Substitutions in a nanobody against a putative C1 family regulator

The target was a putative regulator from Enterobacteriaceae, possibly of the C1 family.

Target sequence: MNLGEYLHHSRITQKDFAEIVGVTQGMVSHVITGRAKLTGGKVLRWCEATGWVVTPHEIDSSTYPNPTDGIPVDYQANTQPTLGVDS

Starting nanobody, numbered sequentially rather than by an antibody scheme: DVQLVESGGGSVQAGGSLRLSCAASGRDSIINANAWFRQAPGKEREFVVAILLRSGDTSYADSVKGRFTISVDNAKDTVYLQMNSLKPEDTAVYYCAAIARDRRTGEVDFYWGLGTQVTVSS

Predicted complex (target, then binder):
């Protein structure tokens, strides 16, 4: 799910999302429209704020070429149970 | 579904402190982020602070930086807002919010508490 789709399906405004991840609303709008490129650690912060329904691959496929790249293993359990429990 | 219950609101004189609590319940959800918003009468809702629970990263509104601190007790599923050096401008209903993922469906939604009143008198 891309970020624009996520925000449409949730009750989160672009302004609220921007404030939660520590950026301007304009930055969120520009990333959605493709006018700005989100890079580095910021990609992971935004994905975390969405509960990883927006993936690093969907934001920056050059850095995260596989669909599950950058997603914590326990969040990938949405599609399959985790095989081991570390704790 | 997640239910959020705020507590700790009340009246205090300017310069005083209050600690708000937000207890989360919801057996089938993982909370990814918690936030506090506030709304004074006749004003739009405004952001106060957020924390991303996996990374621990925080974001504060400029108006509260250095005075407010968010913290988390994962064992109790509770988020705290320590409010120091309170000003009359901080008077508002404070709402706890969460972004949570349903463990069964994987769907993510935004949840709001009912709010707690904070009144700061000069």
């Amino acid at each position: 799910m891309n970020l624009g789709e996520y925000l449409h399906h949730s009750r989160i405004t672009q302004k609220d999302f921007a404030e939660i991840v520590g950026v301007t609303q304009g930055m969120v709008s520009h990333v959605i429209t493709g006018r700005a490129k989100l890079t580095g650690g910021k990609v992971l912060r935004w994905c975390e704020a969405t509960g990883w329904v927006v993936t690093p691959h969907e934001i920056d496929s050059s850095t995260y070429p596989n669909p599950t790249d950058g997603i914590p293993v326990d969040y990938q359990a949405n599609t399959q149970p985790t095989l081991g429990v570390d704790s | 579904d997640v239910q959020l219950v705020e507590s700790g609101g009340g009246s205090v004189q300017a310069g005083g402190s209050l600690r708000l609590s937000c207890a989360a319940s919801g057996r089938d959800s993982i909370i990814n982020a918690n936030a506090w918003f506030r709304q004074a009468p006749g004003k739009e809702r405004e952001f106060v602070v957020a924390i991303l629970l996996r990374s621990g990263d925080t974001s504060y509104a400029d108006s509260v930086k250095g005075r407010f601190t968010i913290s988390v007790d994962n064992a109790k599923d509770t988020v705290y807002l320590q409010m120091n050096s309170l000003k009359p401008e901080d008077t508002a209903v404070y709402y706890c919010a969460a972004i949570a993922r349903d463990r069964r469906t994987g769907e993510v939604d935004f949840y709001w508490g009912l709010g707690t009143q904070v009144t700061v008198s000069s």

All structures and effects described here came from computation, not from experiments.

Trial 1 made the substitution A50W in the binder's CDR2, and the result was far less likely to bind, by the model. The original alanine rested against I20, on a target helix. With tryptophan there, the model could not place the nanobody reliably, so there were no new contacts to interpret. A methyl group that already touches the target may have little room around it, and the indole ring probably did not fit.

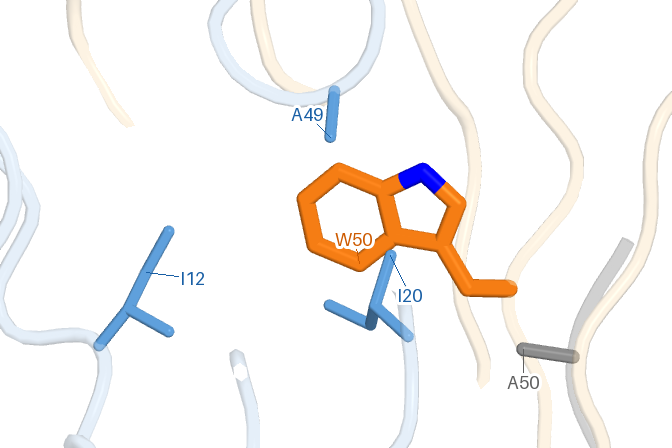
A50W is shown with target I12, I20 and A49, with the old side chain in gray, the new one in orange and target residues in blue. Dashes in these pictures mark polar contacts in a single prediction; the text goes by what most predictions agree on, which may be fewer bonds.

Trial 2 went back to the starting design and tried D57E in CDR2, which left predicted binding about the same. The aspartate had formed a salt bridge with target R45, and glutamate formed it too. Arginine is long and flexible, so it could presumably accommodate a carboxylate carried on one more methylene. The substitution was not kept.

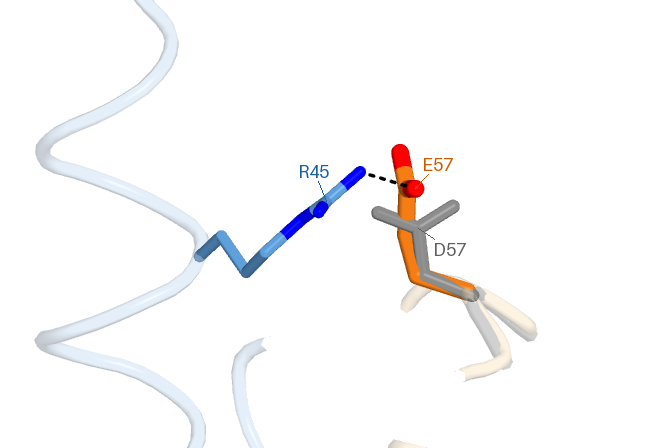
D57E is shown with target R45.

In trial 3, D57L made the design neither more nor less likely to bind, by the model. Leucine gave up the salt bridge and lay against target R45 instead. Arginine has a hydrocarbon stem as well as a charged tip, so nonpolar contact may have made up for the lost charge pair, or the pair may have been worth little to begin with. The starting design remained the best design so far.

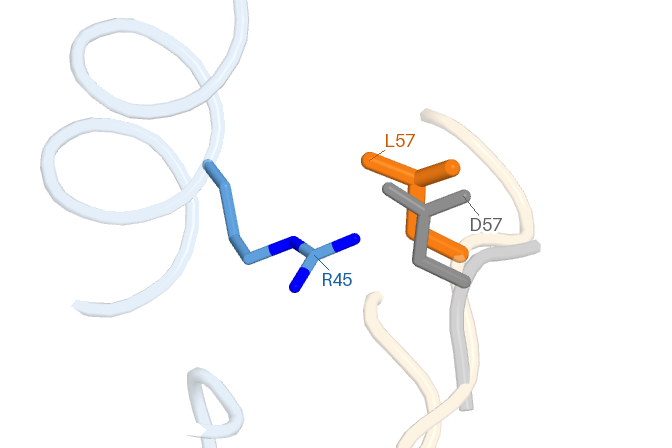
D57L is shown beside target R45.

Trial 4 combined N32R in CDR1 with S55R in CDR2 and was predicted to impair binding severely. Binder N32 had touched target G51 and hydrogen bonded to target Y75, while binder S55 had hydrogen bonded to target E48 through both backbone and side chain. The variant had no dependable docked arrangement. Long arginines may have crowded sites suited to small polar residues, but the damage could not be assigned to either one.

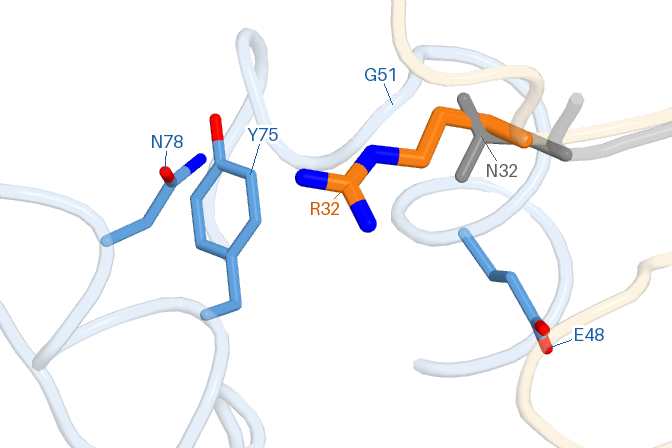
N32R is shown with target E48, G51, Y75 and N78.

Trial 5 introduced D109Y in CDR3, with no appreciable change in predicted binding. The aspartate had only grazed target R11, and the tyrosine made similarly faint contact with target H9. An aromatic ring generally needs a surface to lie against before it contributes much, and this one apparently found none.

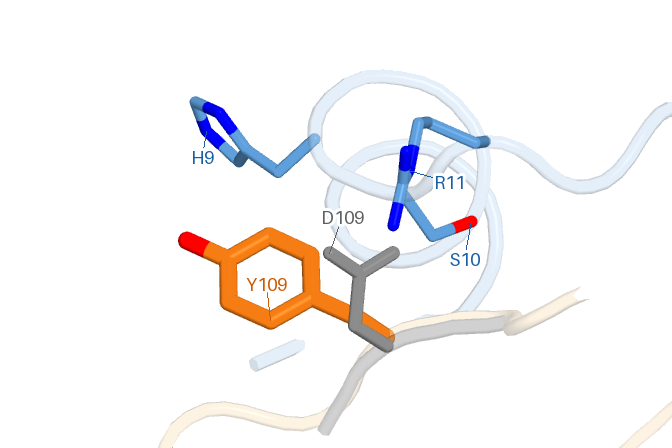
D109Y is shown with target H9, S10 and R11.

Trial 6 placed glycine at the same position, D109G, and the design was about as likely to bind as before, by the model. The faint contact with target R11 went, and nothing consistent replaced it. Since both enlarging and removing the side chain were tolerated, position 109 seemed to do little in the starting design. Aspartate stayed.

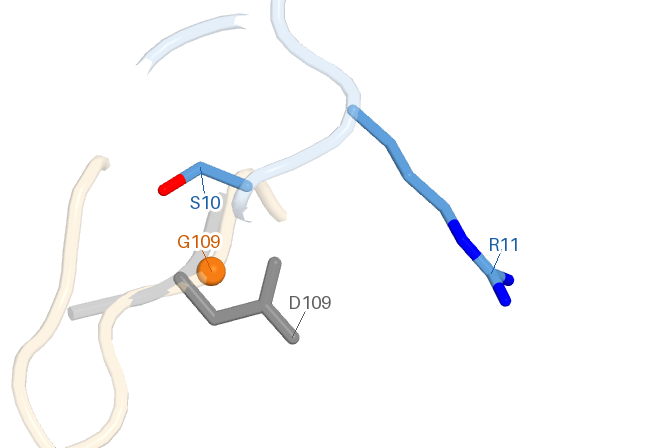
D109G is shown with target S10 and R11.

Trial 7 paired N32K in CDR1 with R54N in CDR2, and the pair was predicted to impair binding. Lysine preserved the contact with target G51 and the hydrogen bond to target Y75. Asparagine at 54 still touched target E48 and kept the backbone hydrogen bond to it, but lost the arginine's contact with target P72 and its salt bridge to target D74. Elsewhere, binder T58 and S59 gained hydrogen bonds to target R45, while binder I99 came away from target I12. The shorter reach at 54 was a plausible cause, although it was not tested alone.

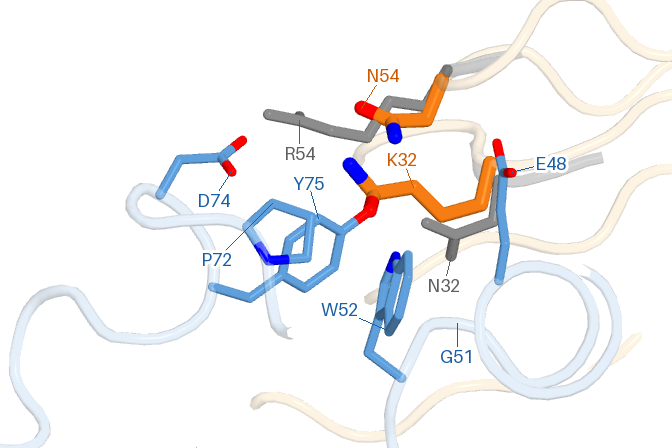
R54N and N32K are shown with target E48, G51, P72, D74 and Y75.

With S55R in CDR2 and I99L in CDR3, the design in trial 8 was less likely to bind, by the model. Arginine lay against target L44 and E48 and retained the backbone hydrogen bond to E48, but the bond from the serine hydroxyl was gone. Isoleucine at 99 had touched target I12 and A49, whereas leucine, which branches farther from the backbone, reached only I12. Either loss could have mattered.

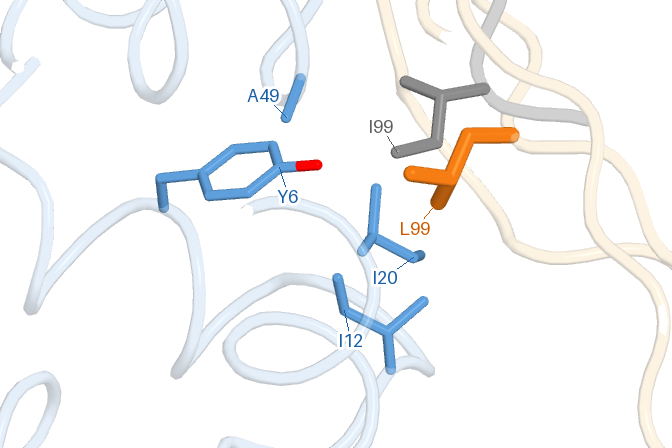
I99L is shown with target Y6, I12, I20 and A49.

Trial 9 tested S55D alone, which was predicted to impair binding. The backbone hydrogen bond to target E48 survived, but a hydroxyl that could donate a hydrogen bond to that glutamate became a negative charge close beside it. Losing the bond and adding repulsion was the likely explanation. The starting design was still the best design so far.

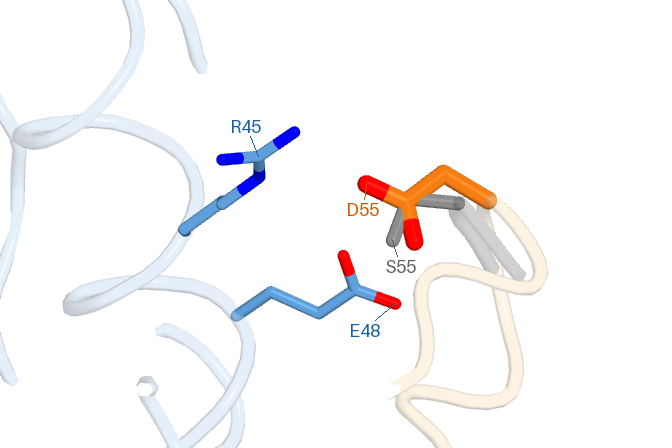
S55D is shown with target R45 and E48.

Trial 10 combined R54N with R101V in CDR3, leaving the nanobody less likely to bind, by the model. Position 54 again lost target P72 and D74. Binder R101 had hydrogen bonded to the backbone of target G51 and leaned on Y75, whereas valine offered only nonpolar contact with target G51 and V53. A new hydrogen bond from binder S59 to target R45 and a contact between binder V108 and target S10 did not rescue the design. R54N had appeared in another unfavorable pair, which was suggestive, but the loss at 101 could also have been responsible.

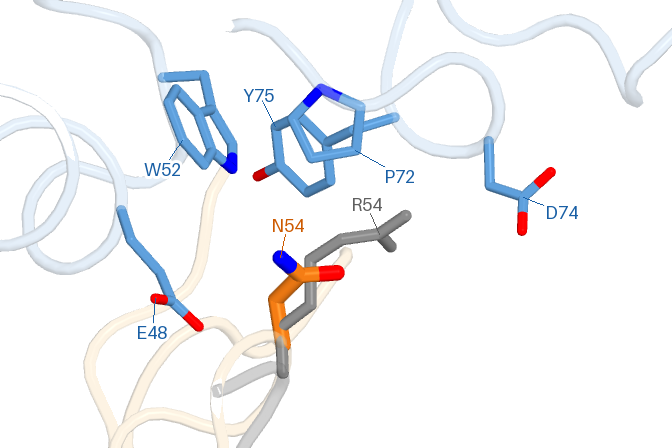
R54N is shown with target E48, W52, P72, D74 and Y75.

Trial 11 made S59T in CDR2 and F110I in CDR3, and together they were predicted to improve binding. Serine had hydrogen bonded to the backbone of target I20 and G22. Threonine, with its extra methyl group, kept the bond to I20 and rested against G22. At 110, phenylalanine had touched target I12 and I20, while isoleucine touched R11 and I12.

The neighboring binder residue D109 now settled against target S10 and R11 and hydrogen bonded to the R11 backbone. The smaller residue at 110 may have let CDR3 sit closer to this target loop, though neither substitution was isolated. Both were carried forward in the new best design so far.

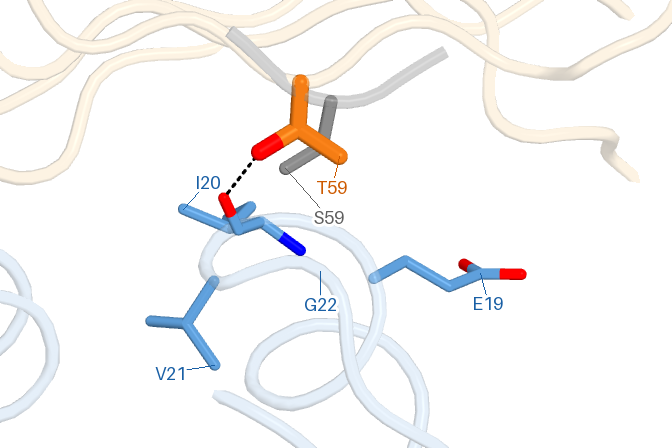
S59T is shown with target E19, I20, V21 and G22.

Trial 12 added I30L in CDR1, making the design more likely to bind, by the model. Neither isoleucine nor leucine made a consistent contact with the target in this comparison, so the contacts did not explain the gain. An effect on the shape of CDR1 was possible but was not demonstrated. L30 became part of the best design so far.

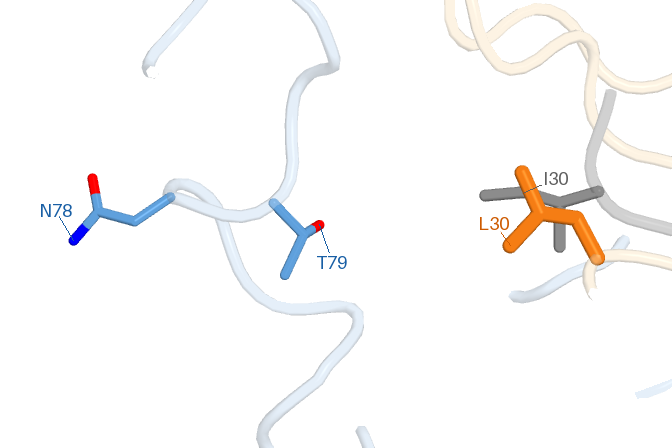
I30L is shown with target N78 and T79.

In trial 13, the CDR2 substitutions L52R and R54W were predicted to impair binding greatly. Leucine had nestled against target R45, E48 and A49. Arginine reached the backbone of target I20 and touched V21, R45 and E48, but it brought a positive charge close to that of target R45. Tryptophan at 54 added contact with target W52 and Y75 at the expense of the D74 salt bridge. Binder N32 also lost its hydrogen bond to target Y75, and binder T59 lost those to target I20 and R45. Repulsion and added bulk may together have unsettled the interface, and the pair was dropped.

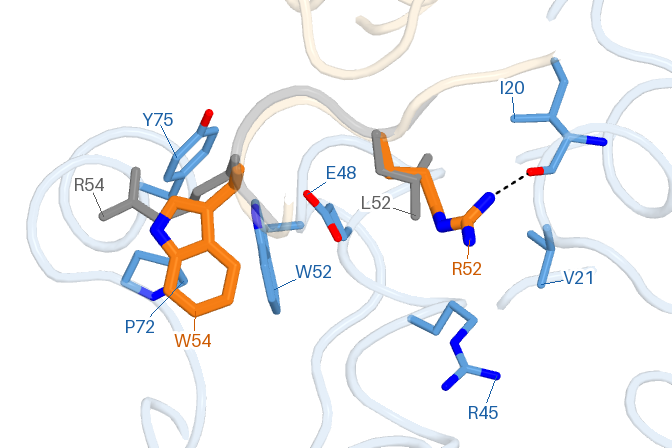
R54W and L52R are shown with target I20, V21, R45, E48, W52, P72 and Y75.

Trial 14 made the single CDR3 substitution V108S, which was predicted to improve binding. Valine had touched target Y6 and V53, with a backbone hydrogen bond to Y6. Serine retained all of this and added hydrogen bonds to Y6 and to the backbone of target T50. Binder R101 also gained contact with target V53. The site had looked hydrophobic from the valine's neighbors, but it apparently held polar partners that a small hydroxyl could satisfy. S108 joined L30, T59 and I110 in the best design so far.

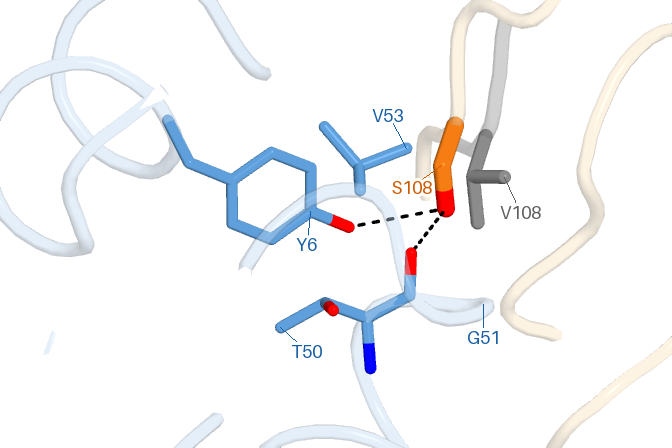
V108S is shown with target Y6, T50, G51 and V53.

Trial 15 tried L30M, and predicted binding was essentially unchanged. In the best design so far, L30 now lay against target Y75, and methionine did the same. Binder R54 picked up a contact with target W52 without evident benefit. Either nonpolar side chain seemed adequate beside the tyrosine, and leucine was retained.

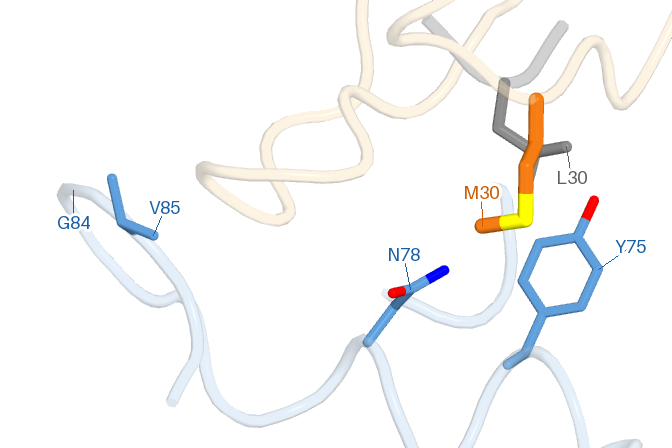
L30M is shown with target Y75, N78, G84 and V85.

Trial 16 brought in R54M and S108H, giving a design about equally likely to bind, by the model. Methionine lost the salt bridge to target D74, kept the contacts with E48 and P72, and added W52 and Y75. Histidine touched target M1 and Y6 and hydrogen bonded to the Y6 backbone, but gave up T50 and V53. Binder I99 gained contact with target I20, while binder N32, R101 and D109 lost their respective interactions with target Y75, V53 and S10.

Gains and losses may have cancelled. The result suggested that the D74 salt bridge was dispensable, at least in this pairing, where a long side chain still reached target P72. Neither substitution was kept.

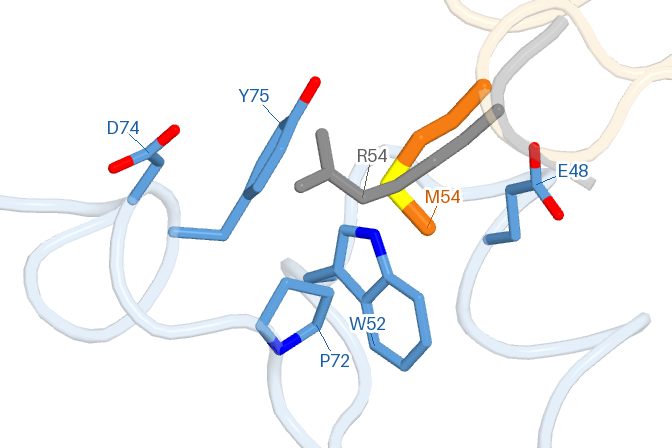
R54M is shown with target E48, W52, P72, D74 and Y75.

Trial 17 combined S55V with D109E and was predicted to impair binding. Valine touched target L44 and kept the backbone hydrogen bond to E48, but had no hydroxyl to offer it. Binder D109 by now had a salt bridge to target R11, along with its bond to the R11 backbone and close contact with S10 and R11. The longer glutamate kept only the salt bridge.

The surrounding contacts shifted too. Binder N32 traded its hydrogen bond to target Y75 for one to the E48 backbone, and the backbone of binder L53 also bonded to E48. Binder R101 left target V53 and bonded to the W52 backbone, and binder S108 lost its backbone bond to target Y6. Either substitution could have caused the decline, and both were discarded.

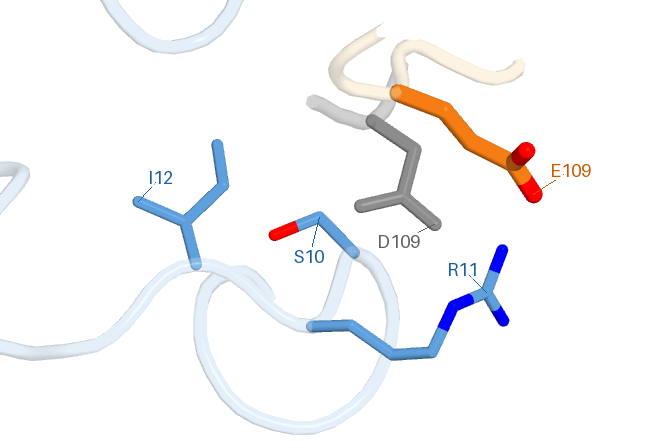
D109E is shown with target S10, R11 and I12.

The best design overall was the one from trial 14, carrying I30L, S59T, V108S and F110I. By the model, it was far more likely to bind than the starting nanobody, and its interface was predicted with confidence.

Final sequence: DVQLVESGGGSVQAGGSLRLSCAASGRDSLINANAWFRQAPGKEREFVVAILLRSGDTTYADSVKGRFTISVDNAKDTVYLQMNSLKPEDTAVYYCAAIARDRRTGESDIYWGLGTQVTVSS

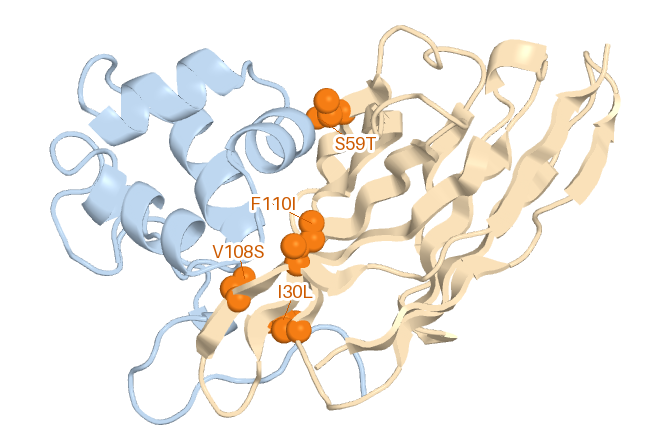
The whole final complex is shown with the target in pale blue, the binder in pale orange and the side chains that differ from the start as orange spheres.

Taken together, the predictions favored a nonpolar patch over target I20 and I12, with binder A35, F47 and A50 on the former and I99 and I110 on the latter. The binder's own framework residues F37 and R45 met target D16, though they were never varied. Around that patch, the favored residues were compact and polar: serine at 108 for target Y6 and the T50 backbone, serine at 55 for target E48, and asparagine at 32 for target G51 and Y75. Threonine at 59 and isoleucine at 110 were favored as a pair, with D109 then engaging the target loop at S10 and R11. Position 54 appeared to suit a long, flexible side chain reaching target P72. Position 30 took leucine or methionine, and position 57 tolerated either acid or leucine.

The clearest things to avoid, by the predictions, were a bulky ring at binder position 50 and a negative charge at 55. On the weaker evidence of paired substitutions, they also argued against any other loss of the hydroxyl at 55, long positive residues at 32, asparagine at 54, and a positive charge at 52 beside target R45.